# Fitting a minibinder to a COQ10 START domain protein

A methionine sits at the end of a loop of glycines and alanine, its long, flexible side chain standing out among tiny neighbours. It belongs to the target, the coenzyme Q-binding protein COQ10 START domain-containing protein from unclassified Candidatus Rokubacteria. The binder is a helical miniprotein of 88 residues.

Target sequence: MPAYTVTLPVAAEPAHVWAFVNDYANWADLFPGYQGHRLAPDGRSVWTIKGDLGMFARLVEVEVGVIVGDGSEGARFTVKGLTEKVQAEGAFLTRPLGPGRAELTFVLDVRAGGAMAPMINALLRPALPRMMEGFARSLVTRIESGEVEVPG

Starting binder: SPAASLLAALLFFSSDFSRKAEPYARRRGISAEEVIRRIPRRLRGDDGDRRRLRRDDDDEEDEEIFRELIALFEDFQRAARRLLRLLQ

Structure prediction before any mutation:
Amino acid sequence: MPAYTVTLPVAAEPAHVWAFVNDYANWADLFPGYQGHRLAPDGRSVWTIKGDLGMFARLVEVEVGVIVGDGSEGARFTVKGLTEKVQAEGAFLTRPLGPGRAELTFVLDVRAGGAMAPMINALLRPALPRMMEGFARSLVTRIESGEVEVPG
Amino acid sequence: SPAASLLAALLFFSSDFSRKAEPYARRRGISAEEVIRRIPRRLRGDDGDRRRLRRDDDDEEDEEIFRELIALFEDFQRAARRLLRLLQ
Repeated sequence: MPAYTVTLPVAAEPAHVWAFVNDYANWADLFPGYQGHRLAPDGRSVWTIKGDLGMFARLVEVEVGVIVGDGSEGARFTVKGLTEKVQAEGAFLTRPLGPGRAELTFVLDVRAGGAMAPMINALLRPALPRMMEGFARSLVTRIESGEVEVPG
Repeated sequence: SPAASLLAALLFFSSDFSRKAEPYARRRGISAEEVIRRIPRRLRGDDGDRRRLRRDDDDEEDEEIFRELIALFEDFQRAARRLLRLLQ
């Protein structure tokens, strides 16, 4: 399964972009089907995602782990289905472009297991880039307009 | 986006389908992958495996499970076609 990458400019301070993406609570609800998450004592979180298959709605739980990065590169994370054979590795990477300007790169590598994997791979190739572009645009919009960090 | 939501649902479906197929596969001594390969053959009427006849209640229960798996597979195909249309 190939990894997919989306890169967008962000009209925000690089440090703000970095801090934003390093706290997934800031962007978890942008994920399609997101219903909520809870924290486990070990720092991993469990997310509930709603999948809609026509007449059926499925609630699935995935475990999200944050891989500690250094302070200049953004956040890396893993996703593992608790009941499904689905896993992913992802990253948000930030690069300064100057005062008030940064570049955000979103990387995602999704792997579905089981006998349906060939059929899923055929769908991922055309679909994943569009899904990631939409998510990344929503994230940038939220960073640029939704994060007012004015101290008291 | 509707396409992203549908793709996510299809990814989770693939694992759930495999888990539902496991008890049937175990009783038949085959892999879950082989169960899935047999669905298109059954839908086309290709019954190469019928030559091994079974006539007990286990066979009837297994056929019911297999029919349920066929229905789920058809739901998957409909959702996949919907996804591909949304990408047009």

Nothing here is measured; every structure and every outcome is a computed prediction.

That methionine is the target's M116. The site also includes a hydrophobic helical surface (M119, I120, L123, L124, M131), strand residues such as G51, R58 and V60, and a charged loop bearing E84 and K85. The binder lays helix 1 across the site, touches the methionine's loop with helix 2, and rests helix 3 on the helical surface. All replacements are in the binder, and the starting design is the first running best.

## S14->V and L84->I

Q: Do S14->V and L84->I weaken the interaction between binder and target?

A: Yes, it is predicted to weaken greatly. In the running best, S14 of helix 1 lies against the target's M116, and L84 of helix 3 against the target's L123 and P126. The new design cannot be placed reliably. Both new side chains branch next to the backbone, which may fit these helices poorly, but their effects cannot be separated.

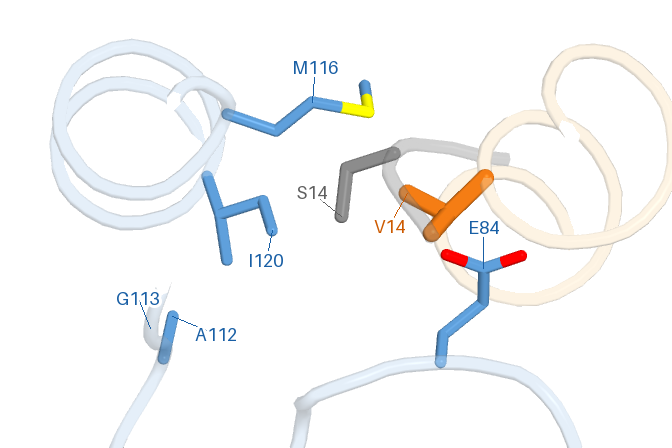
S14->V, with the old side chain gray, the new one orange, and target residues including E84, M116 and I120 blue. Each close-up shows one of several predicted models, with close polar atoms joined by dashes; a bond that most other predictions lack is treated as absent in the text.

## A80->Y and L86->S

Q: Hypothetically, would A80->Y and L86->S make this binder worse or better?

A: Worse, by prediction. On helix 3, A80 meets the target's L123, while L86 only grazes the target's R130. No dependable binding arrangement emerges afterwards. Tyrosine may be too large for a space that suits a methyl group, and serine may make the helix less stable.

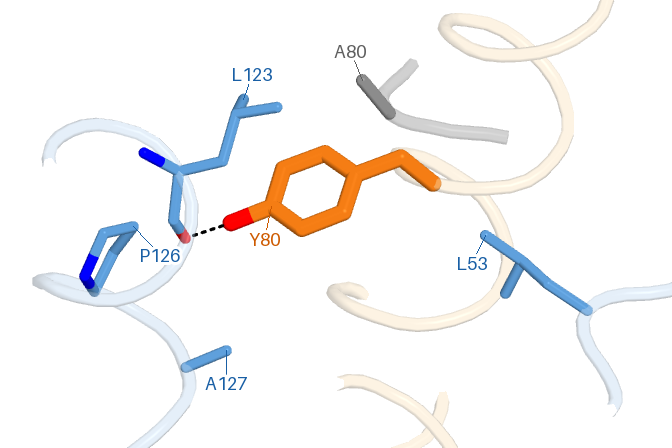
A80->Y beside the target's L53, L123, P126 and A127.

## S14->I and E33->M

Q: I'm worried S14->I and E33->M might wreck binding. Should I be?

A: Yes, binding is predicted to worsen sharply. Beforehand, S14 touches the target's M116 and E33, on helix 2, touches the target's A115, so both replacements face the same loop. Their new contacts are uncertain. Another poor result with a branched residue at binder position 14 suggests crowding, though E33->M may contribute.

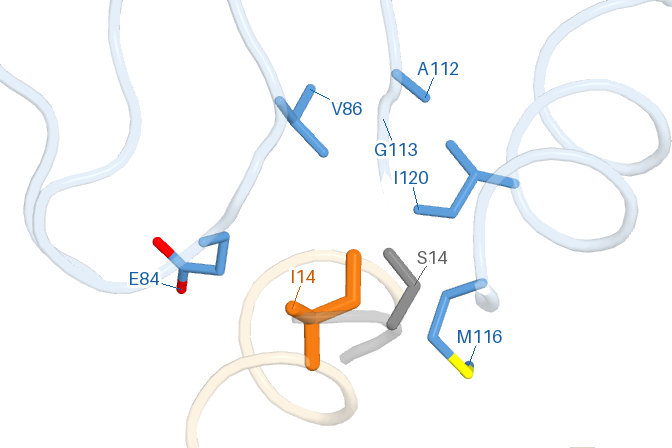
S14->I among the target's E84, V86, A112, M116 and I120.

## S14->W and L87->A

Q: Do S14->W and L87->A weaken the interaction?

A: Yes, the computed interaction is far weaker, and the binder's position becomes unclear. Tryptophan brings a large ring system to the spot where serine meets the target's M116. Alanine shortens L87, which rests on the target's A127 and R130 and makes a backbone hydrogen bond to the latter. Excess bulk, lost hydrophobic contact or both could be responsible.

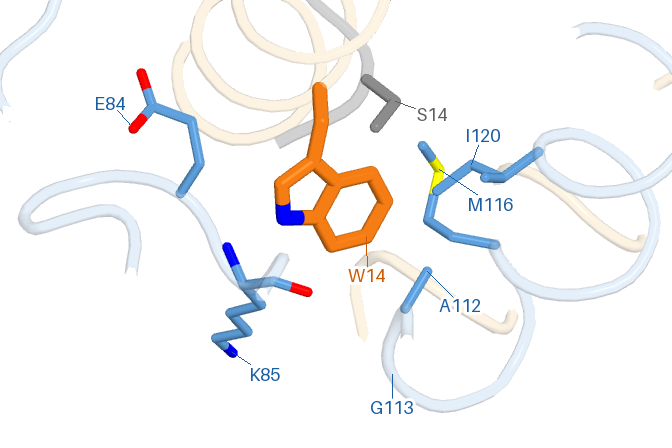
S14->W with the target's E84, K85, G113, M116 and I120.

## L10->F and D75->Y

Q: Would L10->F and D75->Y make the binder worse at binding, or better?

A: Worse, as modelled. L10 of helix 1 contacts the target's L53, and D75 of helix 3 just brushes the target's F56. With aromatic rings at both positions, no trustworthy complex is predicted, so the contacts cannot say which replacement does the harm.

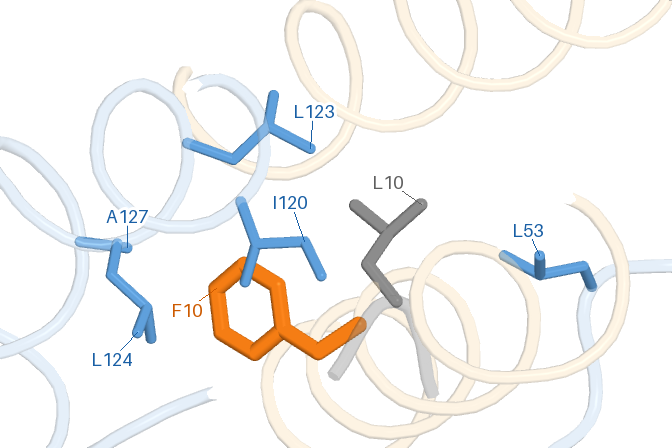
L10->F near the target's L53, I120, L123 and L124.

## R19->A and A79->D

Q: Should I worry that R19->A and A79->D might spoil binding?

A: Yes, binding is expected to worsen. Alanine removes a like-charge pairing between binder R19 and target R58, which sounds helpful. Aspartate, however, puts a charge where A79 of helix 3 skims the target's hydrophobic L53. Neither new residue holds a lasting contact, and the binder shifts: A9, for example, leaves the target's G51 as A8 takes it up. Any relief from repulsion is apparently outweighed.

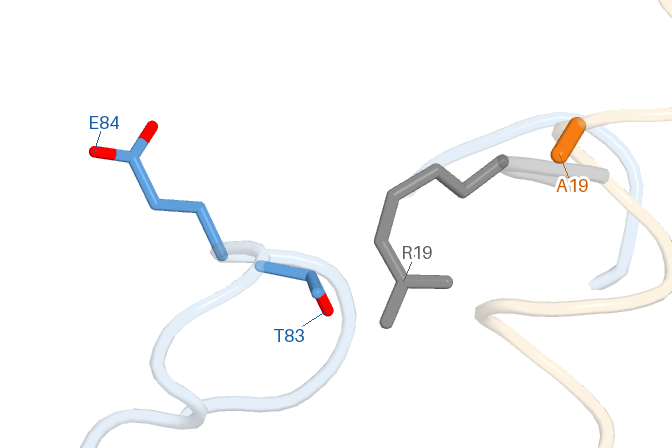
R19->A with the target's T83 and E84.

## L7->Y and F12->I

Q: Do L7->Y and F12->I loosen the binder's hold on the target?

A: Yes, the predicted loss is large, and the starting design remains the running best. Its L7 nestles against the target's L124, A127 and M131, and its F12 against the target's I49, V60, V62 and E84. The altered binder has no reliable placement. A bulkier, more polar residue at 7 or the loss of the ring at 12 plausibly disrupts helix 1's hydrophobic face.

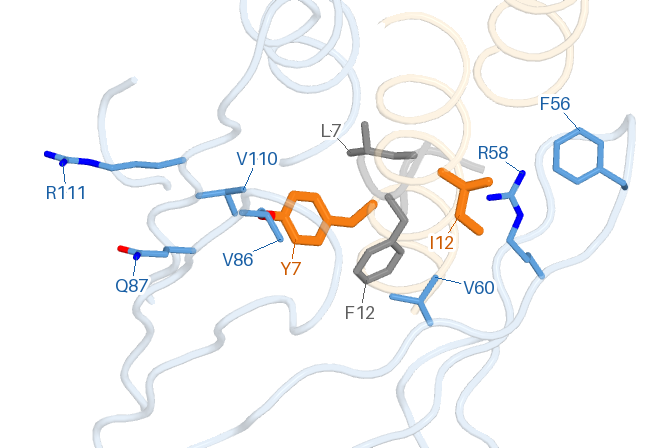
F12->I and L7->Y with target residues including F56, R58, V60 and V86.

## A8->I and S18->D

Q: Hypothetically, would A8->I and S18->D make binding worse or better?

A: Far better, by prediction. On helix 1, A8 has no consistent partner, whereas I8 reaches the target's G51, where the lack of a side chain leaves room to approach the strand. S18 hardly meets the target's A115, whereas D18 hydrogen bonds to its backbone, lies against the target's G114 and forms a salt bridge with the target's K85. Binder E33 loses its contact with that loop's alanine. Either replacement could supply much of the gain, and both are carried forward in the new running best.

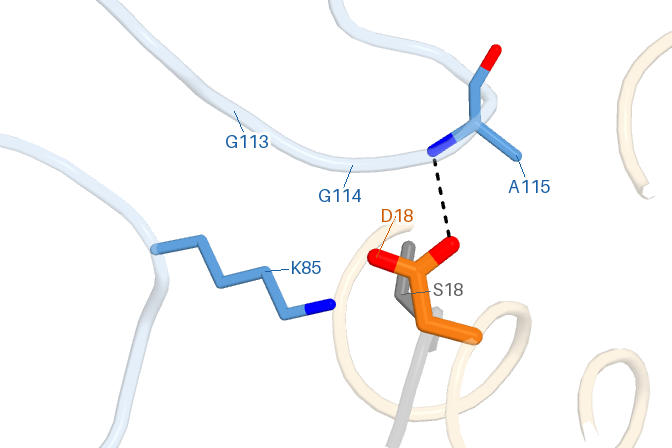
S18->D beside the target's K85, G113, G114 and A115.

## L11->Q and F73->I

Q: I'm worried L11->Q and F73->I might wreck binding. Should I be?

A: No, they seem to leave predicted binding alone. L11 touches the target's V86, while the polar Q11 meets the target's E84. F73 of helix 3 covers the target's M116 and M119, while I73 only grazes M116. Both positions appear to have some latitude, but neither replacement is kept.

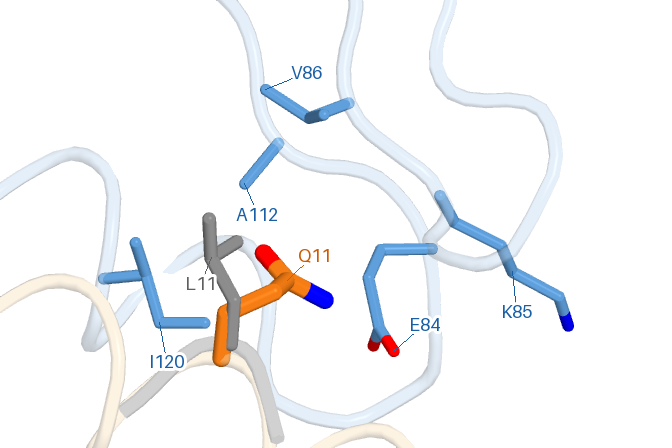
L11->Q near the target's E84, K85, V86 and A112.

## A4->P and D18->Q

Q: Do A4->P and D18->Q weaken the interaction?

A: Yes, the modelled interaction weakens greatly. Q18 preserves aspartate's contacts with the target's G114 and A115 backbone, but its neutral amide cannot form the salt bridge to the target's K85. P4 keeps alanine's contact with the target's P32 and adds M131. The lost charge is a likely cause, although proline may also disturb the start of helix 1.

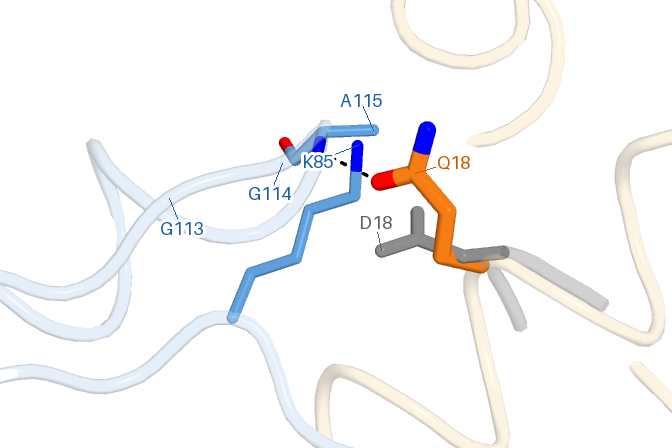
D18->Q beside the target's K85, G114 and A115.

## E22->V and F76->Y

Q: Would E22->V and F76->Y leave this binder worse or better?

A: Worse, the prediction says. Binder position 22 has no regular target contact either way. Y76 keeps phenylalanine's contacts with the target's M116, M119 and I120, adds L123, and hydrogen bonds to the M119 backbone. Those gains do not explain the decline. Possible costs include burying a hydroxyl, valine's poor fit in helices, and binder I8 moving from the target's G51 to P32.

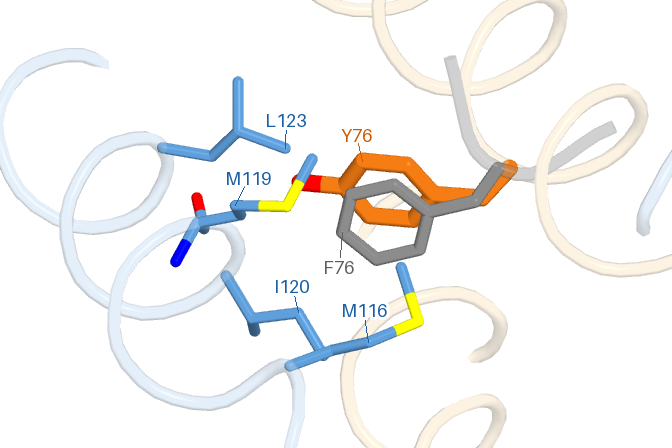
F76->Y against the target's M116, M119, I120 and L123.

## L7->E and D18->E

Q: Is there reason to fear that L7->E and D18->E might ruin binding?

A: Yes, binding is predicted to be far worse, with no credible docked arrangement. E7 puts a charge where leucine meets the target's nonpolar L124, A127 and M131. E18 retains its charge but is longer than aspartate, and may fit poorly between the target's K85 and A115. The pairing leaves open whether glutamate at 18 would be tolerated alone.

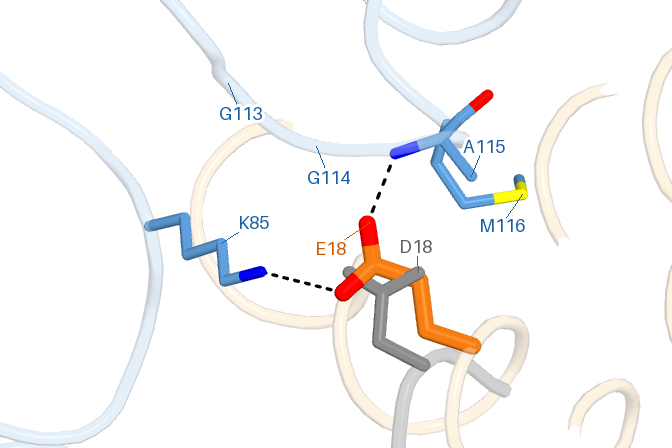
D18->E with the target's K85, G114, A115 and M116.

## A3->I and A71->S

Q: Do A3->I and A71->S weaken the interaction between binder and target?

A: No, the predicted interaction tightens. A3, early in helix 1, touches the target's M131, and the larger I3 also reaches the target's R130, whose long stem can offer nonpolar surface. Position 71 of helix 3 has no stable target contact before or after. I3 is therefore the likelier contributor, though it is not tested alone. Both replacements join I8 and D18 in the running best.

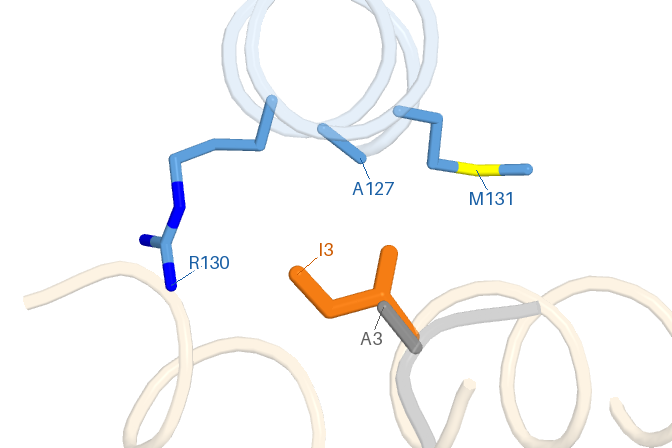
A3->I near the target's A127, R130 and M131.

## F12->Y and L86->V

Q: Hypothetically, would F12->Y and L86->V make binding worse or better?

A: Neither, as computed, so the running best stands. F12 now spreads over the target's G51, L53, R58, L59, V60 and E84. Y12 concentrates on R58 and hydrogen bonds to it, while binder D16 loses its salt bridge to that arginine. V86 gives up a backbone hydrogen bond to the target's R130. Binder S5 and S15 gain contacts, so gains and losses may cancel.

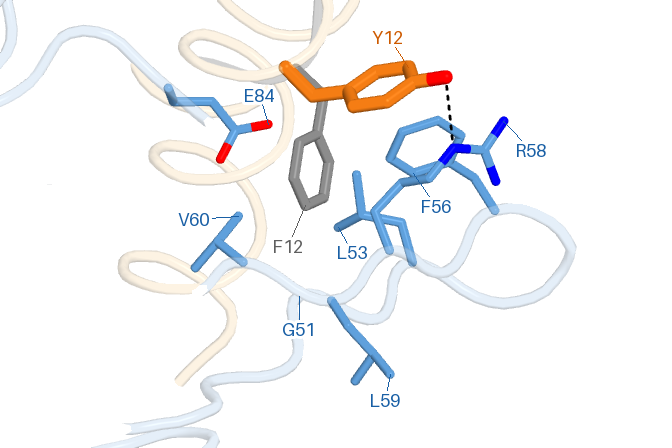
F12->Y among the target's G51, L53, R58, V60 and E84.

## F12->Y and S14->A

Q: I'm worried F12->Y with S14->A might damage binding. Should I be?

A: No, predicted binding stays about level, and neither is kept. Y12 again trades broad contact for a hydrogen bond to the target's R58, this time also touching the target's F56, and binder D16 again loses its salt bridge. A14 meets the target's M116 just as serine does, consistent with a position that wants something small.

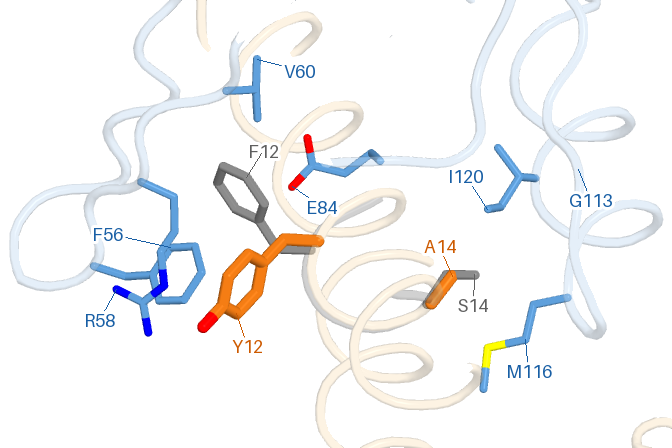
F12->Y and S14->A with target residues including F56, R58, E84 and M116.

## S14->A and D57->E

Q: Do S14->A and D57->E weaken the interaction?

A: No, the modelled interaction is essentially unaffected, and the running best is unchanged. A14 retains the contact with the target's M116, and position 57 of helix 3 has no settled target partner in either form. Serine's hydroxyl thus seems dispensable. Size probably matters more, since the designs carrying valine, isoleucine or tryptophan there all fare far worse.

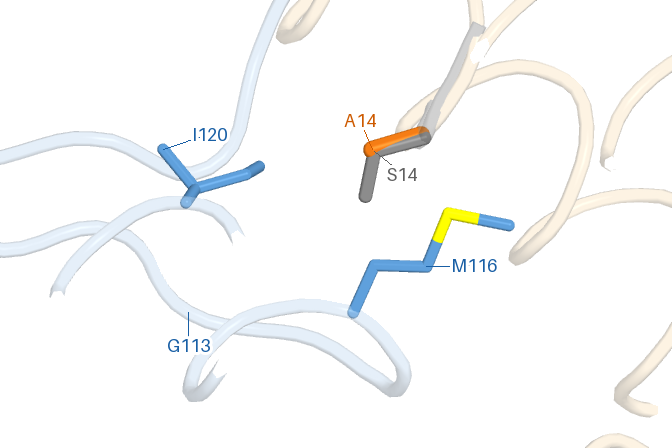
S14->A beside the target's G113, M116 and I120.

## A4->S and L11->Y

Q: Would A4->S and L11->Y make this binder worse or better?

A: Worse, by prediction. S4 keeps the target's P32 but loses M131. L11 contacts the target's E84 and V86, whereas Y11 contacts V86, A112 and I120. Further along helix 1, S15 gains contacts, but D18 loses its salt bridge to the target's K85. The larger ring may nudge the helix out of position, though S4 may share the blame.

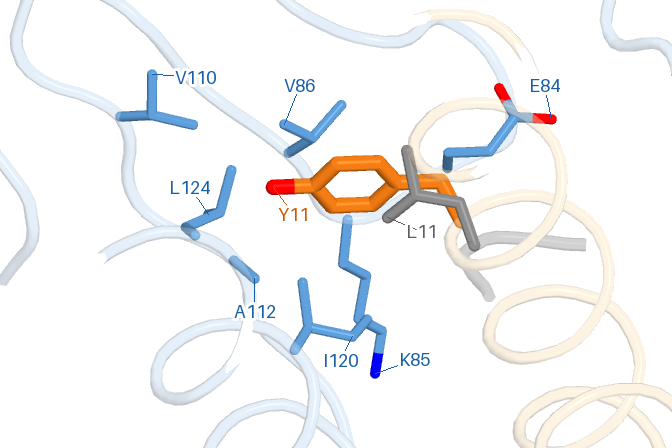
L11->Y among the target's E84, K85, V86, A112 and I120.

## E63->V and I70->V

Q: Should I worry about what E63->V and I70->V do to binding?

A: No, binding is expected to stay much the same. Neither helix 3 position engages the target consistently, before or after. Contacts gained elsewhere, such as binder F73 with the target's M119, bring no clear benefit, and the pair is not retained.

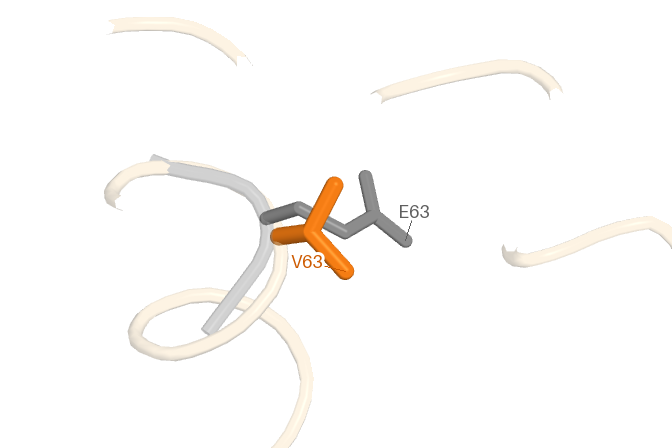
E63->V, with no target residue near enough to draw.

## D62->A and R82->L

Q: Do D62->A and R82->L weaken the interaction?

A: No, the predicted interaction hardly changes, and the running best stays. Each removes a charge from helix 3 at a position with no persistent target contact in either form, which probably explains the indifference.

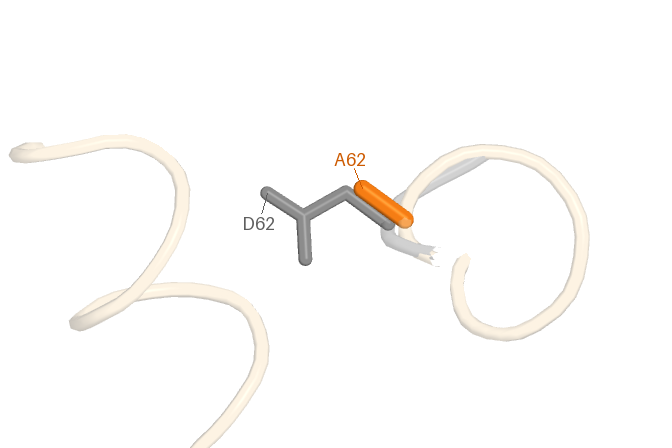
D62->A, with no target residue close enough to appear.

## The resulting binder

The best design overall comes from A3->I and A71->S, added to A8->I and S18->D. It is predicted to bind far better than the start, with a confidently modelled interface.

Final binder: SPIASLLIALLFFSSDFDRKAEPYARRRGISAEEVIRRIPRRLRGDDGDRRRLRRDDDDEEDEEIFRELISLFEDFQRAARRLLRLLQ

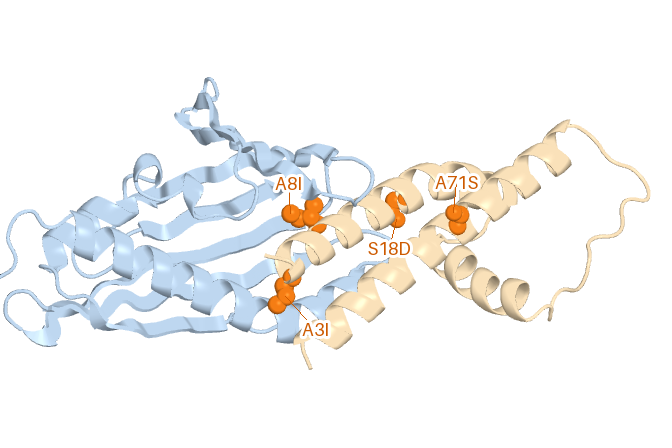
The whole final complex, with the target pale blue, the binder pale orange, and side chains that differ from the start as orange spheres.

## What this target wants

The predictions favor a hydrophobic face on helix 1 followed by well-placed negative charges. Binder I3, A4 and L7 gather around the target's M131, I8 covers the target's G51, and an aromatic ring at binder position 12 lies by the target's R58. Aspartate at 18 links the target's K85 to the backbone of its A115, and designs that lose this salt bridge fare worse. The bridge from binder D16 to target R58 seems more expendable. On helix 3, nonpolar F76, L83, L84 and L87 cover the target from M116 to A127, while binder positions away from the site, such as 57, 62, 63, 70 and 82, appear tolerant.

The predictions also favor serine or alanine at binder position 14, against the target's M116. They argue against branching or bulk there, tyrosine at 7, 11, 76 or 80, phenylalanine at 10, a charge at 7, and loss of the charge at 18. Because the replacements come in pairs, each of these preferences is an inference, and the best supported are the recurring ones: keep position 14 small, and keep the aspartate at 18 paired with the target's K85.